# Swapping residues in a minibinder against an archaeal CYTH domain protein

The starting design is a 74-residue minibinder made of a strand, two helices and a second strand. Its target is a CYTH domain-containing protein from Archaea, possibly a single domain of it, and the prediction finds no reliable way to seat the design there. Every structure here is predicted, and every verdict on binding is computed from those structures, not measured.

Target sequence: MLEVEVKYRSPGNDIVEKTLARLGAKKISDGAMEDLYFAHPIKDFGKSDEALRLRKTADGAELTYKGARMALEHTKAREEVTLKTDNPLAIQRILERLGFKEVYVVRKSRRTYQLDKLRVEIDDVEGLGEFVELEIMTESPERSATLMETARKELVLEKIEPKTYLELLIEKGLSKETDKK

Starting design: MTLSLEVSLPEFNEEAVEAEIRKLEKLKESLDSSSELDKKVKKEIDEAIKMVRAFFKLYGDSPKPFVLDVEMPL

The predicted pose of the binder on its target:
């Protein structure tokens, strides 16, 4: 089972949502997301290319470990281990007691639409602006690429954003919960 | 548990696509044929290669960067 996703700079989230409504897409969620990134007390995760993230939403929370990438160039494979929980405060307390430190925060408002087999994520990211992600679960790569390209054209999504929100925030120096203040 | 694979093309043309596919083929060759985990990873790399080729067929020689995130449940 293959999940495929592409992120775009938005032409205007209000416009994209009006188009989704006209295309008959169904809104399936709407809420705030807060991603907290932690530093290991001994390892330098920047050097080891690891990450520990706690994502909090209205529906619950997820703790995710991301392992180091296996390839040197633009091809990156890494292990991801995710634990879902209804008690993010307990996880934060456990991590704090073990010496982990919260070092970065990504905050966004996300609306998710189902458009046929596609999910369309409409993001307003604190400090970065507006983005749209197209996402599909697929058994057929060629069919999935065609469906995503059709949606891209209909939604007028033209500028691909290859970087993560965390990478973009770090480049701008905009993470509020860094050790700099 | 998942294994995520990110495919990134800073230039989207035939030479860049084939270079990225060669890197994916090399990654596949480095995996252990006797490992059940590595067998699954090989399968997903093959699907990622097909996806890269499918997108190139649609986009042609676009100068836009391209990032494809592939998630593989384990």
């Amino acid at each position: 089972m293959l999940e495929v996703e592409v992120k775009y700079r938005s032409p205007g989230n209000d416009i994209v949502e009006k188009t989704l409504a006209r295309l008959g897409a169904k809104k399936i969620s709407d809420g705030a997301m807060e991603d907290l990134y932690f530093a290991h007390p001994i390892k330098d995760f920047g050097k080891s290319d690891e990450a520990l993230r706690l994502r909090k939403t209205a529906d619950g929370a997820e703790l995710t470990y991301k392992g180091a990438r296996m390839a040197l160039e633009h091809t990156k494979a890494r292990e991801e281990v995710t634990l879902k929980t209804d008690n993010p405060l307990a996880i934060q307390r456990i991590l704090e007691r073990l010496g982990f430190k919260e070092v970065y925060v990504v905050r966004k408002s996300r609306r998710t639409y189902q458009l046929d087999k596609l999910r369309v994520e409409i993001d307003d990211v604190e400090g970065l602006g507006e983005f749209v992600e197209l996402e599909i679960m697929t058994e057929s790569p060629e069919r999935s690429a065609t469906l995503m390209e059709t949606a891209r054209k209909e939604l007028v999504l033209e500028k691909i954003e290859p970087k993560t929100y965390l990478e973009l925030l770090i480049e701008k120096g905009l993470s509020k919960e860094t050790d700099k203040k | 548990m998942t294994l995520s694979l990110e495919v990134s093309l800073p230039e989207f043309n035939e030479e860049a696509v084939e270079a990225e596919i060669r890197k994916l083929e090399k990654l596949k060759e480095s995996l252990d044929s006797s490992s059940e985990l590595d067998k699954k990873v090989k399968k997903e790399i093959d699907e990622a290669i097909k996806m890269v080729r499918a997108f190139f067929k649609l986009y042609g020689d676009s100068p836009k960067p391209f990032v494809l995130d592939v998630e593989m449940p384990l």

Swaps are always in the binder, and residues of the target are labelled as such.

## 1. T2K+E71S

T2 lies in the first strand and E71 in the second, and without a settled pose neither has contacts to describe. The pair is predicted to be helpful and becomes the running best.

K2 makes a backbone hydrogen bond and a salt bridge with target E80, while S71 pairs with the backbone of target E3. Adding a positive charge and removing a negative one probably suits these acidic target strands, though the two effects cannot be separated.

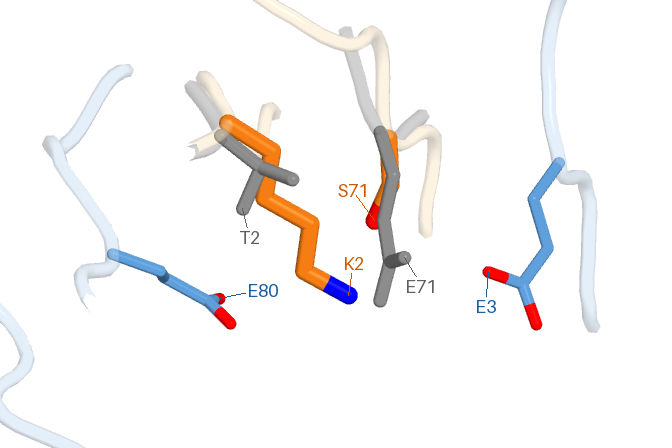
T2K and E71S beside target E80 and E3, with old side chains gray, new ones orange and target residues blue. These views use one predicted model apiece and draw its polar contacts as dashes; a bond that most other predictions lack is treated as absent in the text.

## 2. E20K+F55L

E20, in the first helix, has no consistent partner, while F55, in the second, rests on target A145 and M148. This variant is predicted to be very harmful and is dropped.

The binder no longer docks reliably. Leucine may fill the space against the target helix less well than an aromatic ring, but the charge reversal could also contribute.

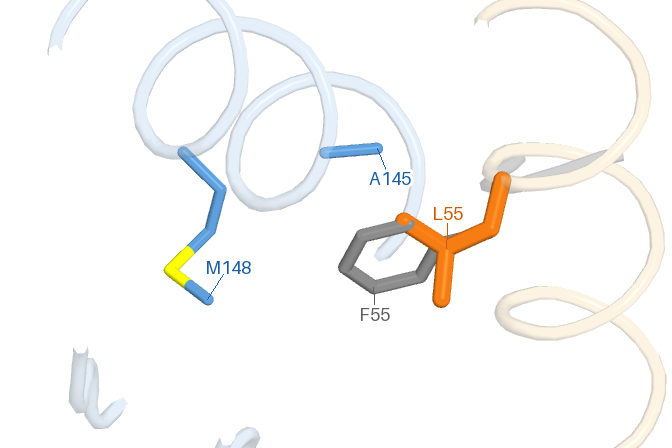
F55L with target A145 and M148.

## 3. A54I+L58R

In the second helix, A54 sits against target E142 and L58 against target A145. Changing both is predicted to be severely harmful, so the running best stands.

No dependable pose remains. A branched isoleucine may crowd the meeting of the helices, and arginine puts a charge where leucine covered a nonpolar methyl group.

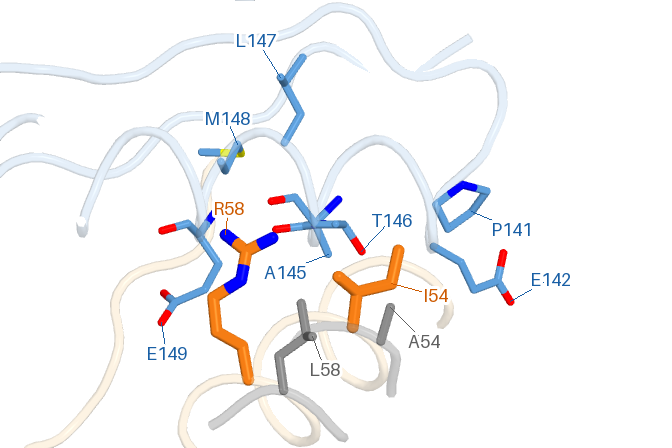
A54I and L58R laid onto the earlier design's pose, near target E142, A145 and E149.

## 4. L58V+F66L

L58 covers target A145, and F66, in the second strand, leans on target I160. The swaps are predicted to be harmful, and neither is kept.

Again the placement becomes uncertain. Both replacements are hydrophobic but smaller, which suggests that reach matters at one or both sites.

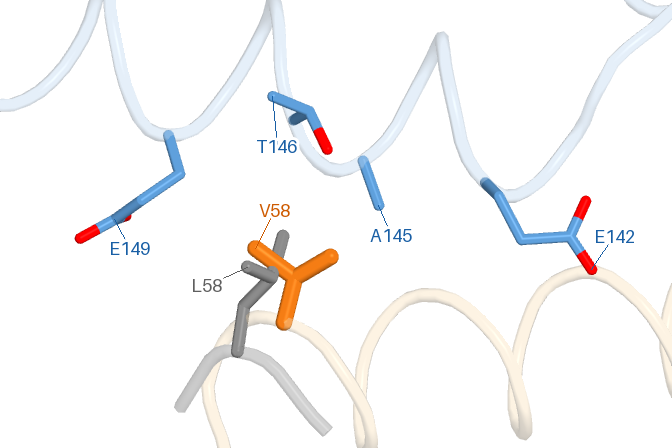
L58V among target E142, A145, T146 and E149.

## 5. E44D+Y59Q+D69A

From the second helix, E44 hydrogen-bonds to the backbone of target M1 and touches target L2, while Y59 hydrogen-bonds to target E149. In the second strand, D69 pairs with the backbone of target E5 despite their like charges. Predicted to be harmful, the variant is set aside.

D44 retains target L2 but loses its hydrogen bond, Q59 only grazes target E149, and binder M72 leaves target L2. A69 removes the repulsion but also loses the backbone pairing, so the losses plausibly outweigh the relief.

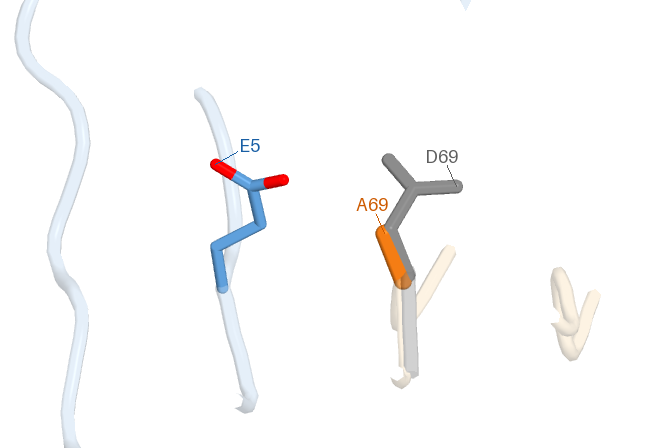
D69A opposite target E5.

## 6. S8T+K23E+V67A+S71N

S8, in the first strand, skims target K76, and K23, in the first helix, skims target H74 and T75. V67 contacts target P162, and S71 pairs with target E3. Together the swaps are predicted to be helpful, and all four carry forward.

T8 forms a backbone hydrogen bond with target H74 and joins A67 on target P162. E23 meets target L72, and N71 adds hydrogen bonds to target E3 and E5. Binder L5 gains target T75, while binder L9 and P10 gain target H74. A more fully engaged first strand may explain the gain, although no swap is isolated.

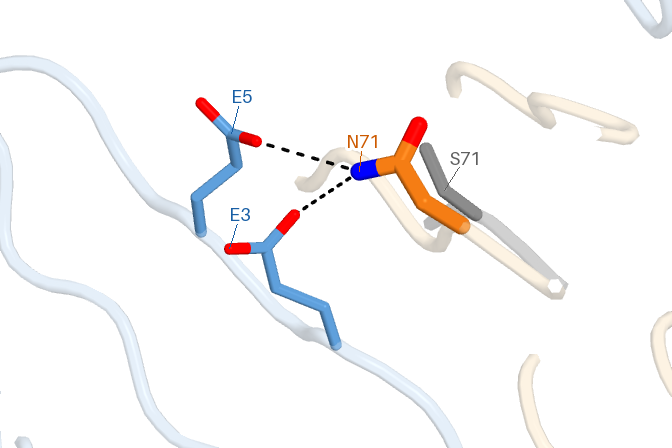
S71N alongside target E3 and E5.

## 7. L58P+N71S

L58 lies on target A145, and the N71 side chain hydrogen-bonds to target E3 and E5. This combination is predicted to be harmful and is discarded.

P58 has no lasting contact, and S71 keeps just the backbone pairing. Despite some gains elsewhere, binder L24 and L27 lose target T75 and L72, respectively. Proline lacks the amide hydrogen that a helix uses for bonding, making it a plausible culprit.

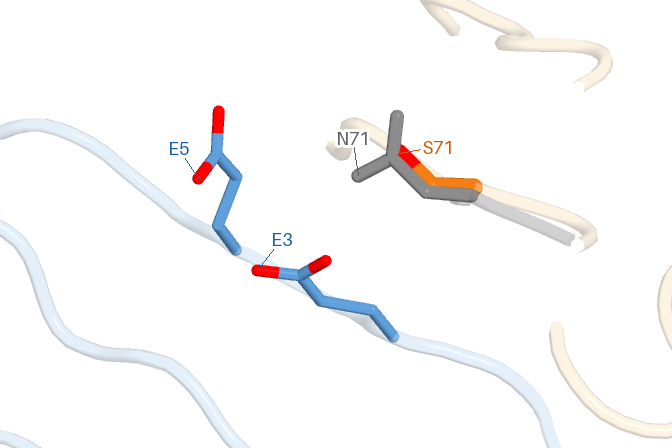
N71S next to target E3 and E5.

## 8. L58K+L68I

L58 contacts target A145, while L68, in the second strand, contacts target V4. The result is predicted to be harmful, leaving the running best unchanged.

K58 stretches over target A145, T146 and E149, hydrogen-bonding to the threonine, and I68 shifts to target V6. Other contacts rearrange, with binder M51 losing target A145. The added polar contact may not repay the cost of partly burying a charge or disturbing nearby packing.

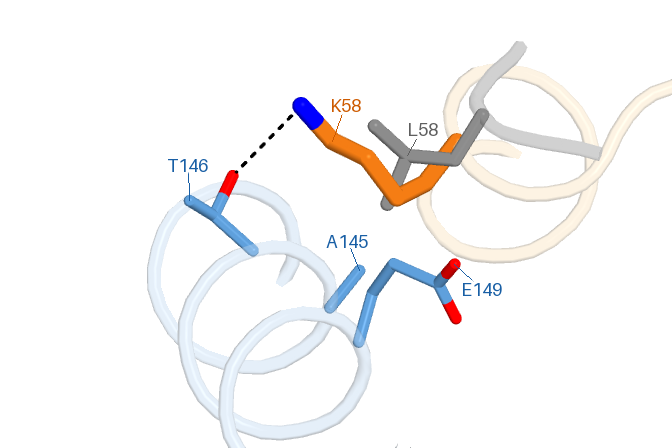
L58K with target A145, T146 and E149.

## 9. L24Q+A54S+A67E

L24, in the first helix, rests on target L72 and T75. A54 meets target E142, and A67 meets target P162. The trio is predicted to be highly harmful and goes no further.

The binder loses its defined placement. Each swap makes a nonpolar contact residue polar, so the cost of stripping water from the new side chains is a likely cause.

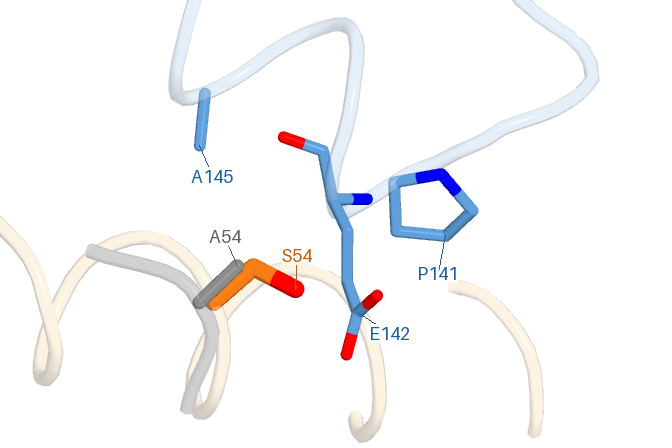
A54S near target P141, E142 and A145.

## 10. A67Q+V70T

Along the second strand, A67 touches target P162 and V70 touches target L2. These swaps are predicted to be harmful and are not adopted.

Both new residues keep the same partners, though binder S4 loses a hydrogen bond to the backbone of target R78. Polar groups probably make poorer neighbours for proline and leucine.

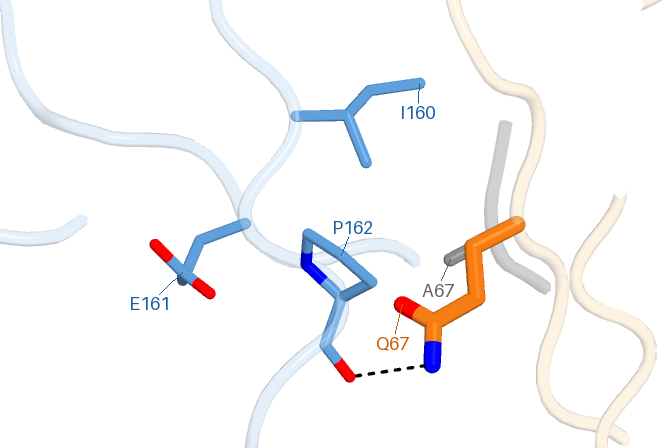
A67Q beside target I160, E161 and P162.

## 11. K2A+S4A

K2 and S4 pair with the backbones of target E80 and R78. K2 also forms a salt bridge with that glutamate, and the S4 hydroxyl bonds to both target residues. Trimming them to alanine is predicted to be harmful, so K2 and S4 stay.

The backbone pairing survives, but the side-chain bonds vanish, and binder L5, P10 and M51 each lose some packing. One or both original side chains may help seat the binder as a whole.

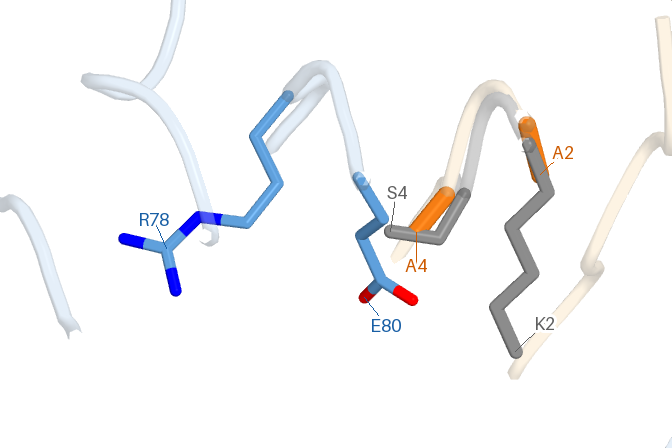
K2A and S4A across from target E80 and R78.

## 12. Y59R+D69T

Y59 hydrogen-bonds to target E149, and D69 pairs with target E5, holding two negative charges close. This variant is predicted to be strongly helpful and takes over as the running best.

R59 lies against target E149, though no salt bridge appears. T69 sheds the repulsion and, unlike the earlier alanine, keeps the backbone bond, consistent with threonine's preference for strands. Elsewhere, binder E6 and D38 gain salt bridges to target R78 and R69, while binder S4 loses its side-chain bonds. A better charge match to this acidic surface is the likely reason, and either swap could supply it.

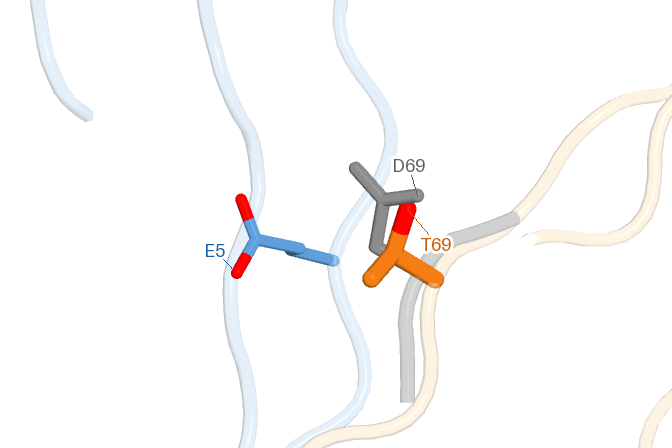
D69T facing target E5.

## 13. R59H+K64N+F66I

R59 rests on target E149, while loop residue K64 and strand residue F66 only brush target E158 and I160. The set is predicted to be very harmful and is rejected.

No trustworthy pose emerges. Losing two positive charges near target glutamates may be responsible, though F66 could also support the binder's own fold.

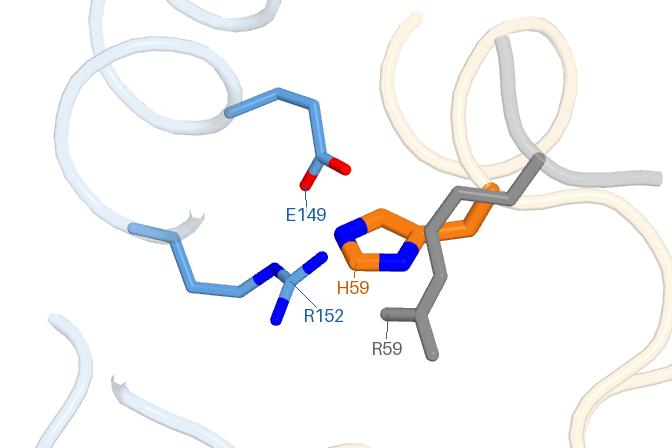
R59H with target E149 and R152.

## 14. E23F+L24S

E23 now hardly reaches target L72, whereas L24 covers target L72 and T75. The pair is predicted to be harmful, and the running best holds.

F23 finds target E73, but S24 makes only glancing contact with target T75, and binder L27 loses target M70. As with the earlier glutamine, a polar residue at position 24 seems to weaken a hydrophobic patch.

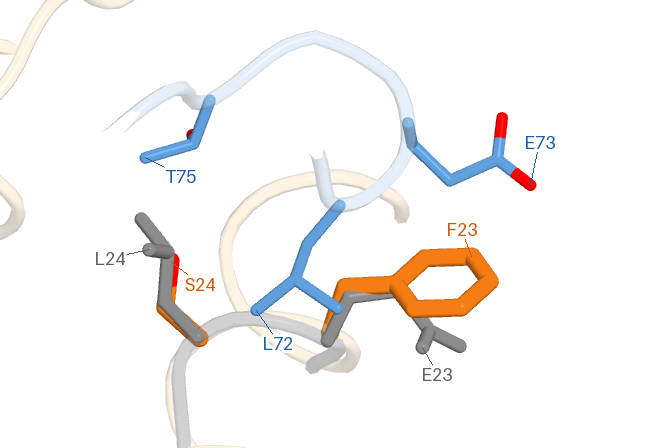
E23F and L24S by target L72, E73 and T75.

## 15. L3I+L31T+K50R

L3, in the first strand, contacts target E79, loop residue L31 has no regular partner, and K50, in the second helix, lies on target P141. Together these changes are predicted to be harmful, and none is retained.

I3 and R50 keep their partners, R50 adds a salt bridge to target E142, and T31 stays off the interface. Binder E6 loses its bridge to target R78, and first-helix contacts shuffle. This mix of gains and losses does not clearly explain the outcome.

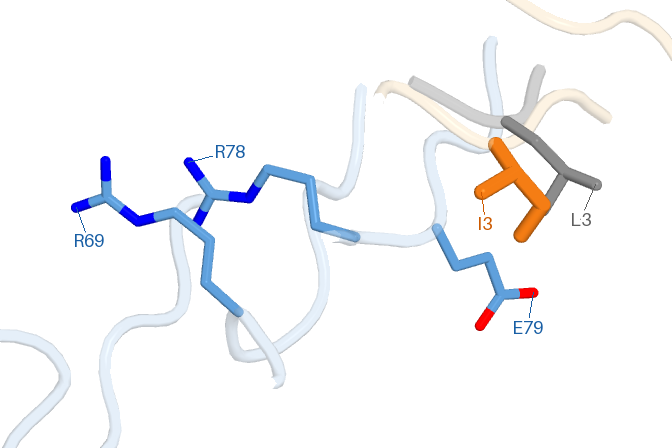
L3I near target R69, R78 and E79.

## 16. M1D+N13T+N71S

Binder M1 touches target E79 and V81, loop residue N13 makes no stable contact, and the N71 side chain bonds to target E3 and E5. The variant is predicted to be helpful and becomes the running best.

D1 keeps only target V81, T13 remains uninvolved, and S71 retains only its backbone bond. Binder K2 even loses its salt bridge to target E80. The contacts do not account for the gain, but they suggest that this bridge and the asparagine's extra bonds are dispensable.

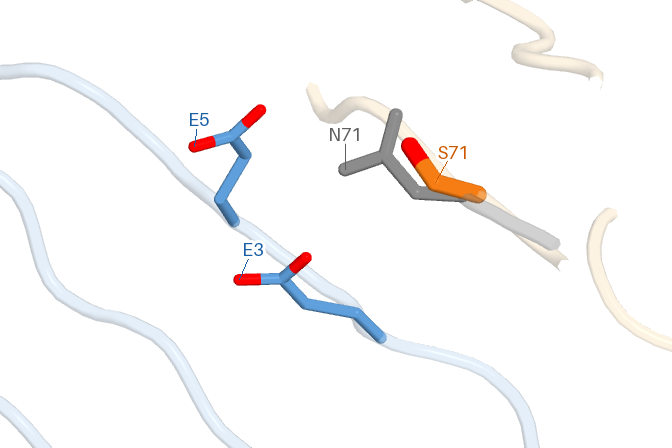
N71S with target E3 and E5.

## 17. E47N+K50R

In the second helix, E47 sits against target L2 and K50 against target P141. The swaps are predicted to be harmless but bring no real gain, so they are not carried forward.

Both contacts persist, and R50 bridges to target E142. Binder K2 gains a bridge to target E3, while binder M72 loses target L2. Salt bridges compete with water, which may leave little net benefit.

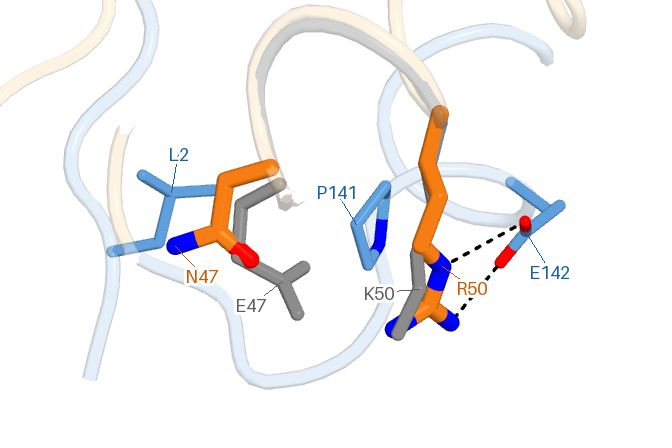
E47N and K50R with target L2, P141 and E142.

## 18. V7I+K50R

V7, in the first strand, lightly touches target H74 and T75, and K50 rests on target P141. Predicted to be harmless, this pair comes out about level with the running best, which stays.

I7 settles onto target T75, and R50 again bridges to target E142. None of the variants carrying that bridge improves the design, so it probably adds little.

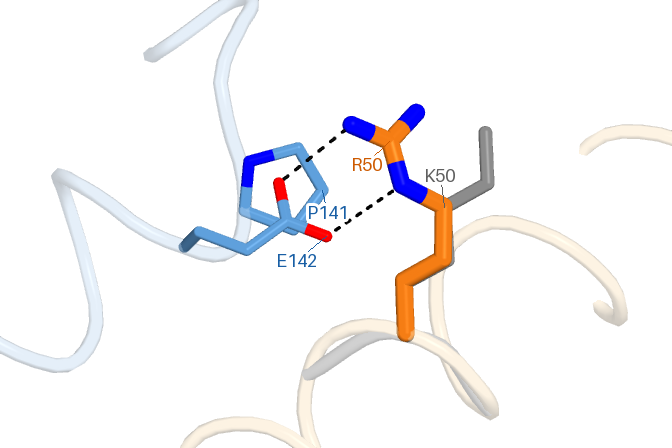
K50R beside target P141 and E142.

## The final design and what the target wants

The overall best is variant 16, which has a confidently modelled interface and is predicted to be far better than the start. It carries M1D+T2K+S8T+N13T+K23E+Y59R+V67A+D69T+E71S.

Final design: DKLSLEVTLPEFTEEAVEAEIRELEKLKESLDSSSELDKKVKKEIDEAIKMVRAFFKLRGDSPKPFALTVSMPL

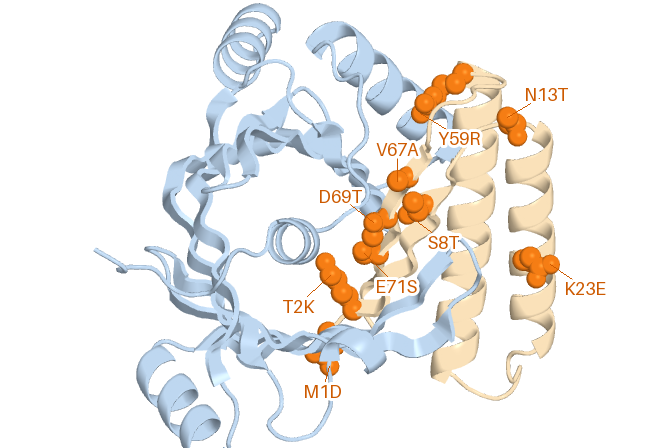
The whole final complex, with the target pale blue, the binder pale orange and side chains that differ from the start as orange spheres.

The predictions favor a binder that pairs backbones with two stretches of the target. Binder K2, S4, E6 and T8 run along target E80, R78, K76 and H74, while binder T69 and S71 pair with target E5 and E3. Beside these glutamates, the favored designs have uncharged polar residues at binder positions 69 and 71, and keep lysine and serine at 2 and 4. They also place arginine at 59 near target E149, and binder acids E6 and D38 near target R78 and R69.

Nonpolar packing appears to carry much of the rest. Binder M51, A54, F55 and L58 cover the target helix from P141 to M148, with a small residue favored at 54, an aromatic at 55 and leucine at 58. Binder L24 and L27 cover target M70, L72 and T75, binder A67 meets target P162, and binder V70 and M72 meet target L2.

The predictions disfavor polar residues at binder positions 24, 54, 67 and 70, bulk at 54, and charge, proline or a shorter side chain at 58. Extra salt bridges and side-chain hydrogen bonds do not reliably improve predicted binding. Because every variant combines swaps, each single-position preference remains an inference.